# Minibinder designs against a YHS domain-containing (seleno)protein

The target is a YHS domain-containing (seleno)protein from Pseudomonadota.

Target sequence: MTMPTLRSIVATLVMASGMVVGISQAAPAVFSPDGVAIRGYDPVAYFTESKPVKGADEFTTEWNGARWKFASAANRDLFLATPEKYAPQYGGYCAYGTAKGHLAPTQPAAWAVIDGKLYLNYNEQVRTRWKKDVIGYNAEADAVFPKLLSGPVEGE

Starting binder: DEEFLRLEARDNRRLIRLQAQEDRPDAQFFRVARRLERQLENGMSEEEYRARAQAANDRYMPQLERIDRKADRVLARQERRWERYLREQAQ

Here is the predicted structure of the unmutated complex.
Amino acid sequence: MTMPTLRSIVATLVMASGMVVGISQAAPAVFSPDGVAIRGYDPVAYFTESKPVKGADEFTTEWNGARWKFASAANRDLFLATPEKYAPQYGGYCAYGTAKGHLAPTQPAAWAVIDGKLYLNYNEQVRTRWKKDVIGYNAEADAVFPKLLSGPVEGE
Amino acid sequence: DEEFLRLEARDNRRLIRLQAQEDRPDAQFFRVARRLERQLENGMSEEEYRARAQAANDRYMPQLERIDRKADRVLARQERRWERYLREQAQ
Repeated sequence: MTMPTLRSIVATLVMASGMVVGISQAAPAVFSPDGVAIRGYDPVAYFTESKPVKGADEFTTEWNGARWKFASAANRDLFLATPEKYAPQYGGYCAYGTAKGHLAPTQPAAWAVIDGKLYLNYNEQVRTRWKKDVIGYNAEADAVFPKLLSGPVEGE
Repeated sequence: DEEFLRLEARDNRRLIRLQAQEDRPDAQFFRVARRLERQLENGMSEEEYRARAQAANDRYMPQLERIDRKADRVLARQERRWERYLREQAQ
């Protein structure tokens, strides 16, 4: 029996965003400081080894506007065959932050694979908060993520 | 039935207000997080970054946890109300 959560009972927060008139830039679809996705960590390894593994410079591909690095050619080939299976949800931005209407950075150690999907969070403490109601937070993040990519960067 | 529904509606409104109280500390926390990321990219050491990131956690996460505890008390009250209601309907 799934207990009701704060998100499940009161999940009608509409984030009113003001229109910004002027020059703005859409956020990158992938969290990729210096153009490198998710700090150069191998997205496939989270599924196969259940831990953060750094990718190597010799095993890379370009996907969705960012350079992805892998620990092996085999992992790169798995990613190339089905990128959406291995790429983190919400572009590798913080899952909790996305649910709250913010595109935020993530750390490799703050990961989770749930129902075959990879999620990253800002740090382990934020991941712990997110795990209290993954269903509710993901419902919010799914709804708002496309808008966050096309709008101005908040908090700047 | 009217009292039950009235009490549930009152509790639901309280939960909505509690969730809205998260907006400010969440926004403040993530504004700091994005600033620290820019500083890391601009040469801040990883040691200093981790210390400042922990300080931001220490400042804002307790505020969210206090809101959680208030929401938990409301949810527990609703659970007890439903349990009583269902038991009475079974008689």

All structures and outcomes here are computed predictions, plausible but untested by experiment.

## Glu22→Asp + Leu64→Val

The starting binder is the first incumbent, the design to beat. Its Glu22, on helix 1, forms salt bridges with target Arg7, Lys100 and Arg129, while Leu64, on helix 2, rests against that same Arg129. With both side chains shortened, the design ranks far lower.

Asp22 reaches only Arg129, which Val64 also still touches, and binder Asp23 pairs with target Lys100. Reduced reach probably contributes, though this design cannot separate the mutations.

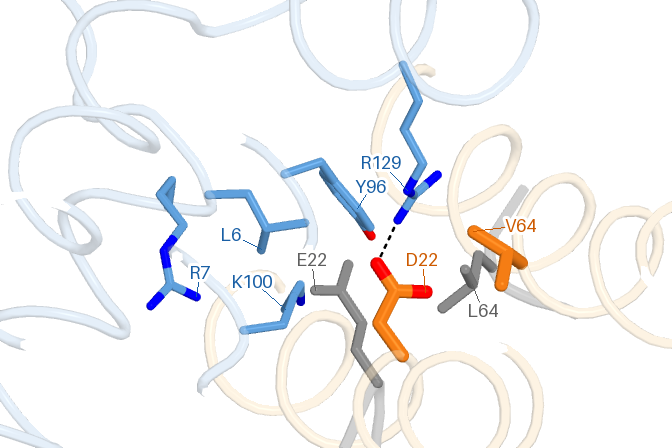
Glu22→Asp + Leu64→Val, with old side chains in gray, new ones in orange, and target Leu6, Arg7, Tyr96, Lys100 and Arg129 in blue. The close-ups each come from a single predicted structure, whose polar contacts are dashed; the text follows the consensus of the predictions, so the two can differ.

## Asn57→Tyr

Binder Asn57, on helix 2, hydrogen-bonds to target Asn123 and Gln125. Predicted affinity falls with tyrosine in its place.

The ring lies against target Gln125 and Val126 but makes neither hydrogen bond. Other contacts rearrange, and binder Phe30 loses touch with target Cys94. A small amide seems to suit this polar spot better than a bulky ring.

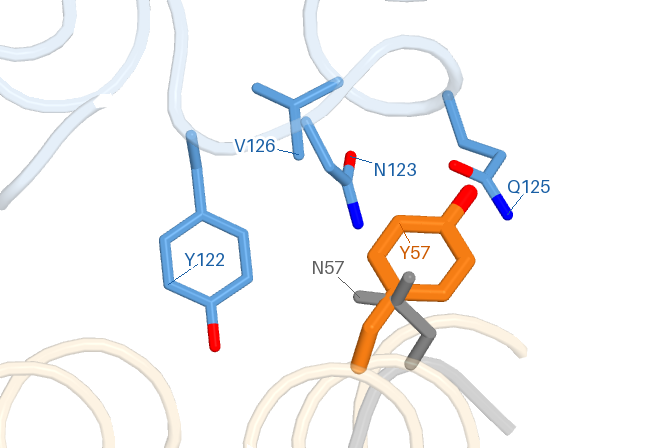
Asn57→Tyr beside target Tyr122, Asn123, Gln125 and Val126.

## Asn57→Phe

Phenylalanine replaces the same asparagine, the partner of target Asn123 and Gln125. This design is expected to be a weaker binder than the incumbent.

Like tyrosine, it trades hydrogen bonds for packing against target Gln125 and Val126, and binder Phe30 again leaves target Cys94. The similarity suggests that tyrosine's hydroxyl is not the problem.

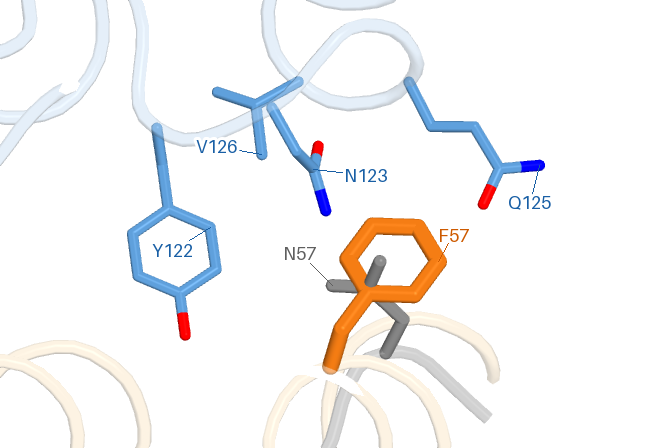
Asn57→Phe with target Tyr122, Asn123, Gln125 and Val126.

## Arg38→Lys

Binder Arg38, on helix 1, has no lasting contact with the target. Changing it to lysine leaves the ranking about the same.

Lys38 only grazes target Glu156, so this swap of like charges probably has little to alter.

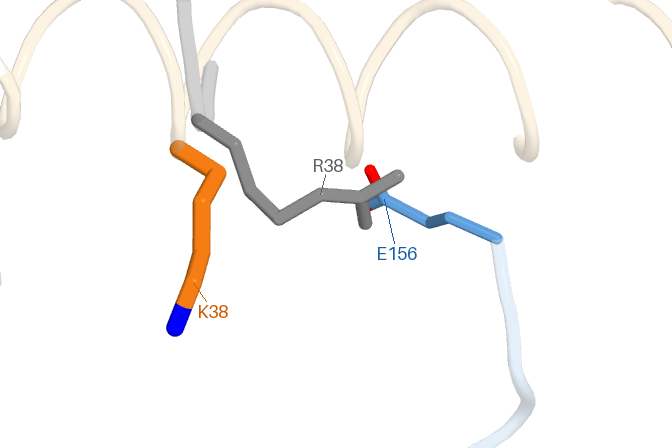
Arg38→Lys near target Glu156.

## Glu22→Asn + Arg34→Leu

Both mutations remove a charge from helix 1, where Glu22 pairs with target Arg7, Lys100 and Arg129, and Arg34 hydrogen-bonds to the backbone of target Glu154. The design ranks lower.

Asn22 merely brushes Lys100 and Arg129, and Leu34 touches Glu154 with a side chain that cannot hydrogen-bond. Either loss of polar contact could be responsible.

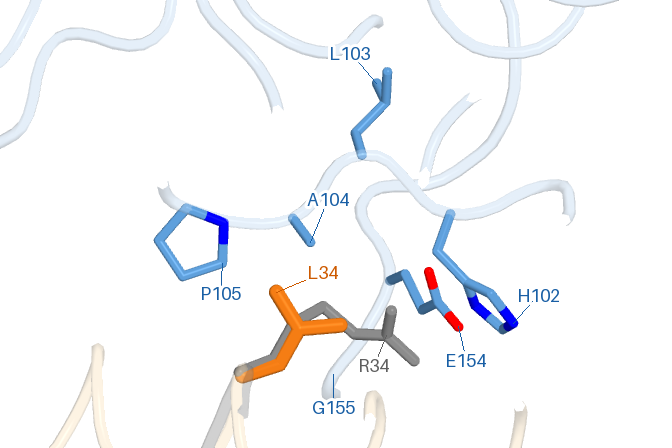
Arg34→Leu among target His102, Leu103, Ala104, Pro105, Glu154 and Gly155.

## Arg31→Lys + Glu79→Gln

Binder Arg31, on helix 1, makes faint contact with target Gly155, as Glu79, on helix 2, does with target Met3. Predicted affinity is essentially unchanged with lysine and glutamine at these positions.

Neither new residue holds a contact. The binder shifts and its Ala53 meets target Tyr122, with no evident net benefit.

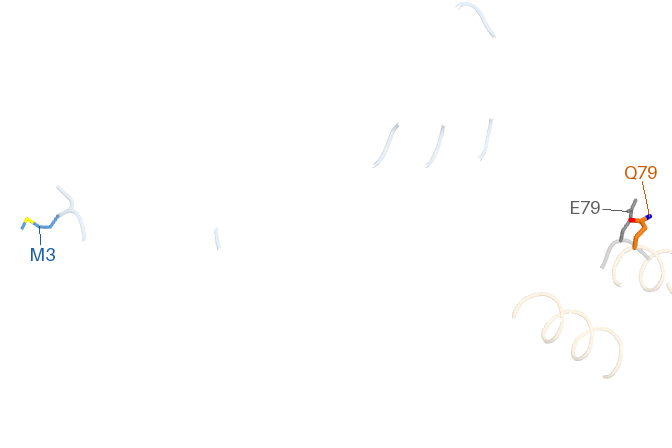
Glu79→Gln near target Met3.

## Arg38→Gln

Glutamine removes the charge of binder Arg38, which lacks a steady target partner. The design ranks about level with the incumbent, which stays.

Gln38 finds no partner either, so the position appears tolerant. Nearby, binder Glu41 now sits close to target Asp34, putting negative charges side by side.

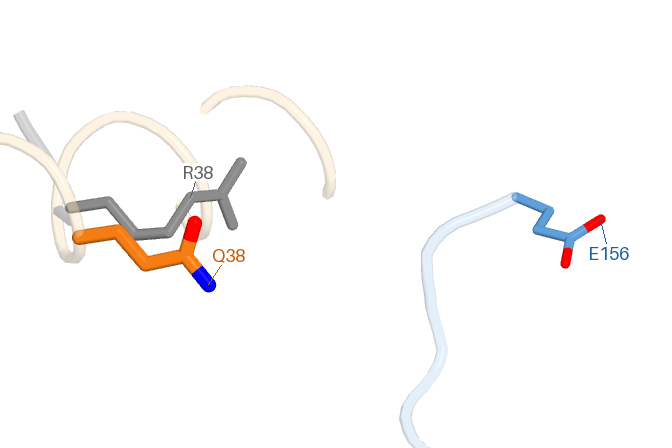
Arg38→Gln with target Glu156.

## Gln19→Trp + Ala33→Trp

On helix 1, Gln19 leans on target Val10 and Ala33 on target Tyr122. With tryptophan at both positions, predicted affinity falls sharply.

The binder cannot be placed reliably, so its new contacts are unknown. A large indole may not fit where alanine's methyl meets Tyr122, but either mutation could contribute.

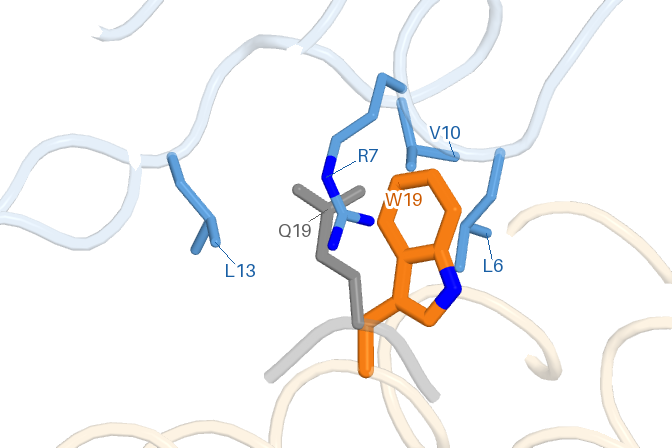
Gln19→Trp laid onto the incumbent's pose, with target Leu6, Arg7, Val10 and Leu13.

## Glu22→Asp

This design shortens only Glu22, the binder's link to target Arg7, Lys100 and Arg129. It ranks lower.

Asp22 retains Lys100 and Arg129 but loses Arg7, while binder Arg34 gains a salt bridge to target Glu154. Since the charge is preserved, glutamate's extra length probably matters. The drop is milder than with Glu22→Asp + Leu64→Val, suggesting that valine adds a cost there.

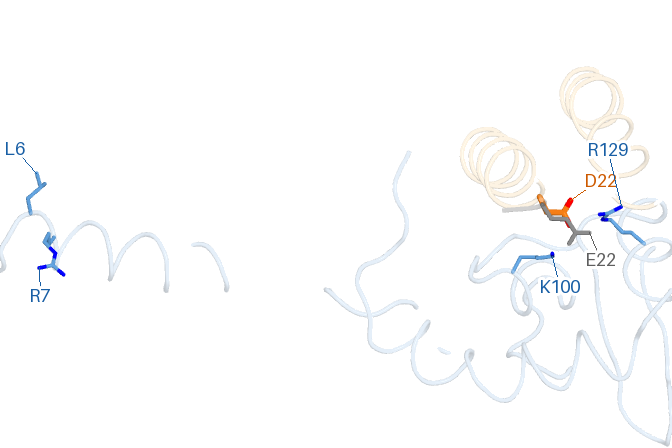
Glu22→Asp with target Leu6, Arg7, Lys100 and Arg129.

## Gln19→Asp + Ala33→Arg

Charged residues replace Gln19, which contacts target Val10, and Ala33, which contacts target Tyr122. The result is expected to be a much weaker binder.

No dependable bound arrangement emerges. Crowding at binder position 33 is again plausible, although an acid beside the hydrophobic Val10 could also hurt.

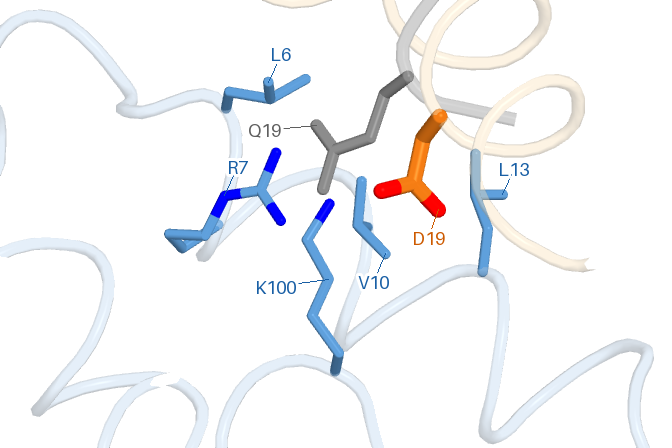
Gln19→Asp with target Leu6, Arg7, Val10, Leu13 and Lys100.

## Gln19→Phe + Leu64→Pro

Binder Gln19, against target Val10, becomes phenylalanine, and Leu64, against target Arg129, becomes proline. This design ranks far below the incumbent.

The binder moves, leaving Phe19 without a stable contact and Pro64 scarcely reaching Arg129. Some new hydrogen bonds form, but binder Glu22 loses its salt bridges to target Lys100 and Arg129, and binder Asp26 its hydrogen bond to target Tyr96. Proline lacks the backbone NH that a helix relies on and may distort helix 2, though its effect is not isolated.

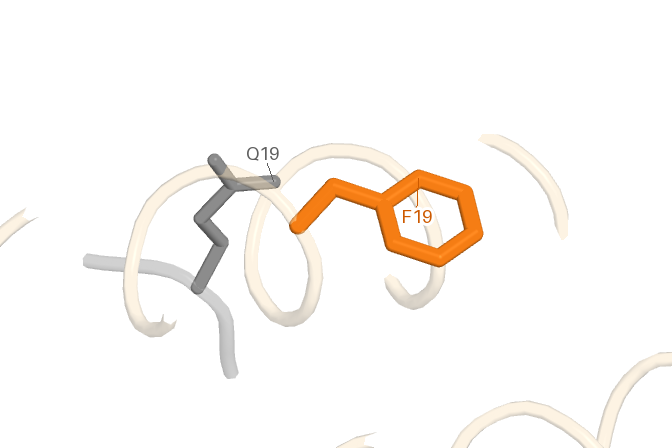
Gln19→Phe, with the old binder laid onto the new pose and no target residue near enough to draw.

## Ala33→Asp

Aspartate replaces the binder methyl group that sits against target Tyr122. Predicted affinity falls steeply.

Asp33 hydrogen-bonds to Tyr122 and also touches target Pro105, but the pose shifts. Binder Phe29 parts from target Val126, binder Phe30 from target Cys94, and binder Glu37 from target Arg39. Accommodating a larger, charged group here seems to cost more than the new hydrogen bond returns.

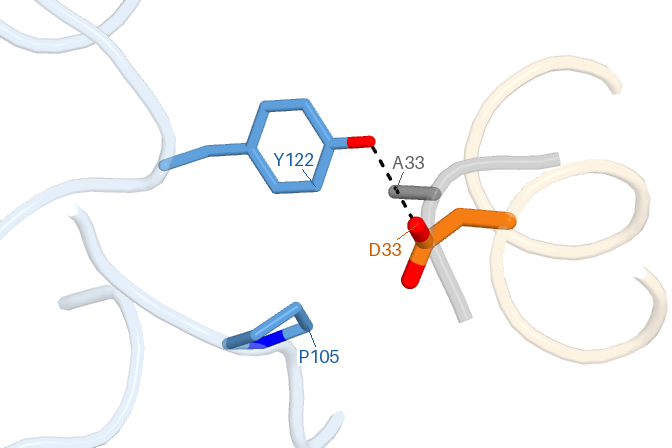
Ala33→Asp beside target Pro105 and Tyr122.

## Leu15→Ile + Glu41→Arg

On helix 1, Leu15 nestles against target Leu6 and Ile9, and Glu41 against target Pro33. With isoleucine and arginine in their places, the design ranks higher and becomes the incumbent, so both mutations carry forward.

Arg41 forms a salt bridge with target Asp34, Ile15 keeps no steady contact, and binder Ala53 settles against target Tyr122. Reversing the charge beside an acidic target residue is the likelier source of the gain, but neither mutation is tested alone.

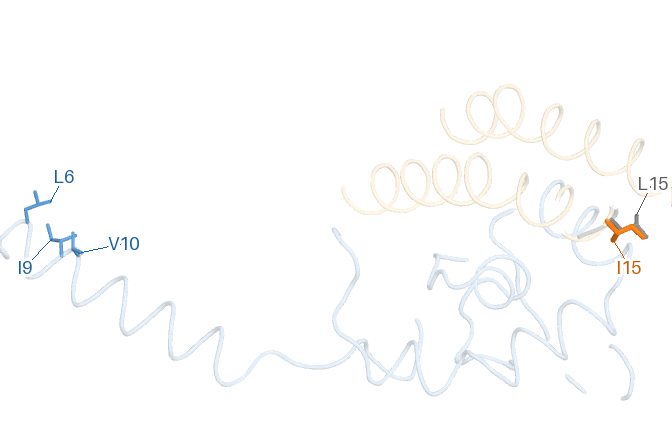
Leu15→Ile with target Leu6, Ile9 and Val10.

## Glu37→His

Binder Glu37, on helix 1, pairs with target Arg39 and lies against target Phe31 and Pro105. Histidine here is expected to give a far weaker binder.

His37 still touches Pro105 and hydrogen-bonds to Arg39, but the salt bridge and the Phe31 contact are gone. A mostly neutral imidazole is probably a poor substitute for a carboxylate facing arginine.

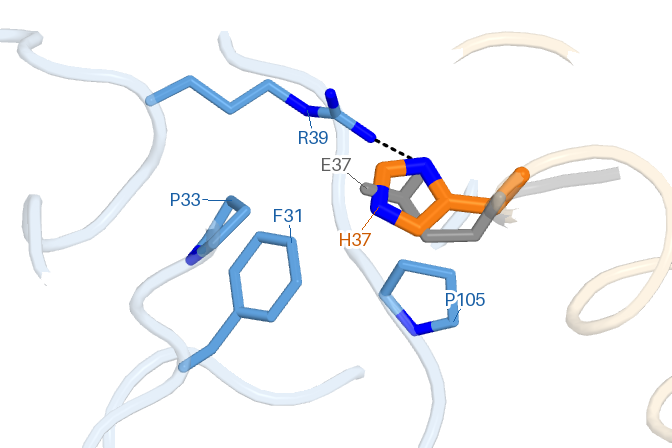
Glu37→His among target Phe31, Pro33, Arg39 and Pro105.

## Glu22→Phe

In the current incumbent, Glu22 bridges target Lys100 and Arg129. Replacing it with phenylalanine sends the design far down the ranking.

The binder's position becomes too uncertain to assign contacts. A nonpolar ring offers these basic residues no countercharge, a likely reason that agrees with the other designs at this position.

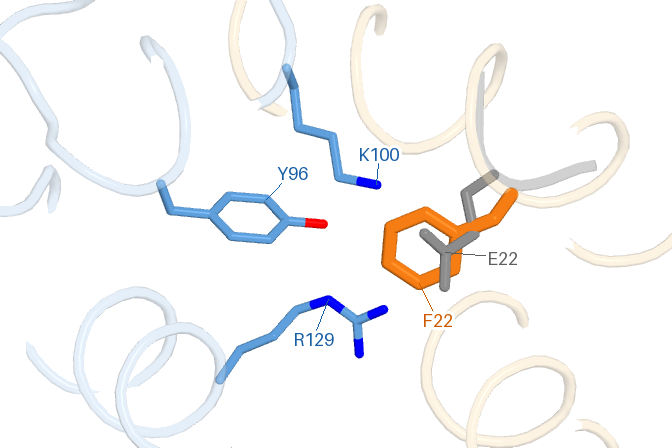
Glu22→Phe laid onto the incumbent's pose, with target Tyr96, Lys100 and Arg129.

## Met61→Phe

Binder Met61, on helix 2, only skims target Gln125 and Arg129. With phenylalanine, predicted affinity rises, and the mutation is kept in a new incumbent.

Phe61 packs against target Val126 and Arg129. Binder Tyr49 also gains a hydrogen bond to target Tyr122, and binder Gln54 meets target Gln125. The rigid ring probably fills space that methionine occupies loosely, covering the valine and the nonpolar part of the arginine.

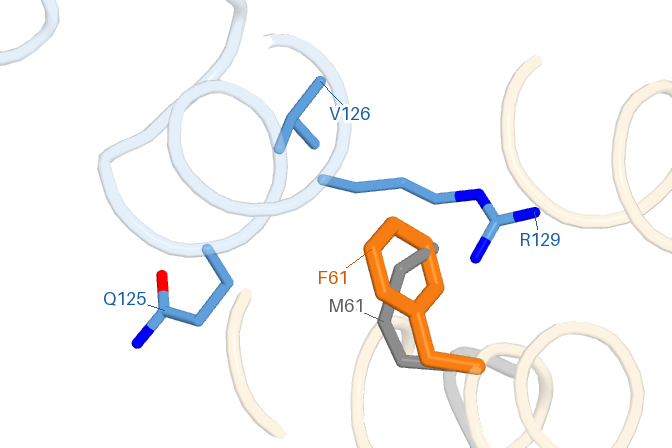
Met61→Phe with target Gln125, Val126 and Arg129.

## Leu64→Asn

Binder Leu64, lying against target Arg129, becomes a polar residue of similar size. The design ranks lower.

Asn64 still touches Arg129, while the distant binder Arg34 loses its salt bridge to target Glu154. The local contacts do not explain the drop, though leucine's hydrophobicity and greater helix propensity may matter.

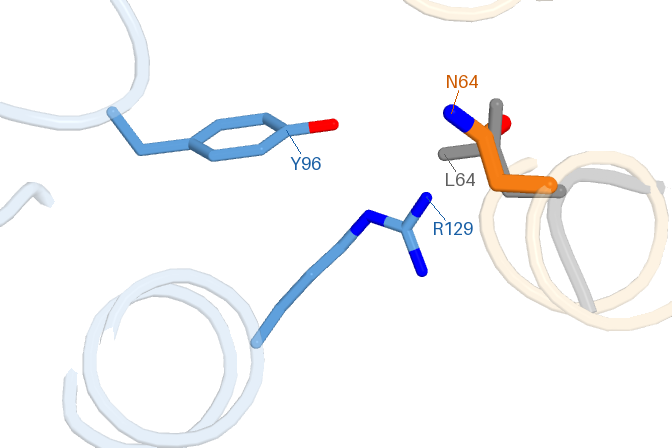
Leu64→Asn with target Tyr96 and Arg129, the old binder laid onto the new pose.

## Asp26→Arg + Ala27→Arg

On helix 1, Asp26 hydrogen-bonds to target Tyr96 and forms a salt bridge with target Lys100, while Ala27 just reaches target His102. With arginine at both positions, predicted affinity falls a long way.

Arg26 hydrogen-bonds to His102 and the Lys100 backbone, but gives up Tyr96 and brings a positive charge close to the lysine's. Arg27 touches target Glu156, and binder Tyr49 loses its hydrogen bond to target Tyr122. Turning attraction into repulsion is a likely cause, although Arg27 may share the cost.

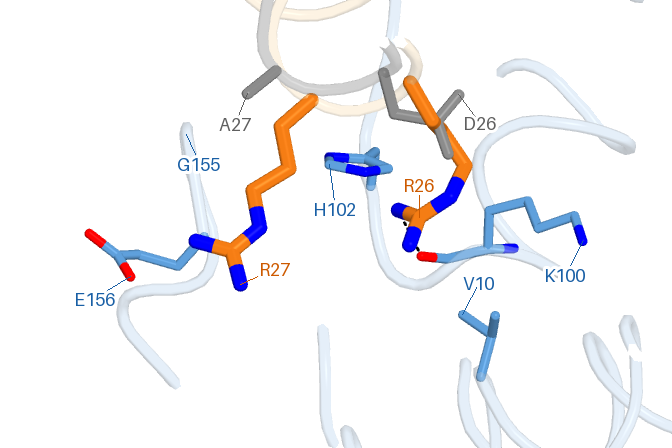
Asp26→Arg + Ala27→Arg with target Val10, Lys100, His102, Gly155 and Glu156, the old binder laid onto the new pose.

## Leu15→Ile + Glu41→Arg + Met61→Phe

The best design overall carries these mutations. It ranks far higher than the starting binder, and its interface is predicted with confidence.

Final binder: DEEFLRLEARDNRRIIRLQAQEDRPDAQFFRVARRLERQLRNGMSEEEYRARAQAANDRYFPQLERIDRKADRVLARQERRWERYLREQAQ

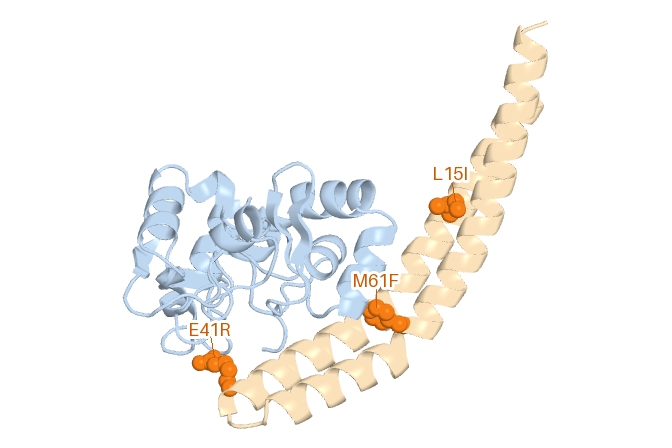
The whole final complex, with the target in pale blue, the binder in pale orange, and the Leu15→Ile, Glu41→Arg and Met61→Phe side chains as orange spheres.

## What this target wants from a binder

The predictions favor a nonpolar center flanked by matched charges. Binder Phe29 covers target Tyr122 and Val126, and binder Phe30 sits against target Cys94, Tyr96, Gly97, His102 and Ala104, although neither phenylalanine is tested by mutation. A small alanine at binder position 33 suits the close approach to Tyr122. On helix 2, phenylalanine at 61 and leucine at 64 are favored against target Arg129, and asparagine at 57 for hydrogen bonding to target Asn123.

Around this center, the favored binder presents Glu22 to target Lys100 and Arg129, Asp26 to target Tyr96 and Lys100, and Glu37 to target Arg39. Its unmutated Asp68 pairs with target Arg129 and Lys132. Opposite target Asp34, arginine at binder position 41 appears preferable to an acid. Binder positions 31, 38 and 79 tolerate the mild changes tried.

The predictions argue against shortening Glu22, neutralizing or reversing the acids at 22, 26 and 37, adding bulk or charge at 33, placing aromatic rings at 57, and replacing Leu64 with poorer helix formers. Some of this evidence comes only from paired mutations and is correspondingly less certain.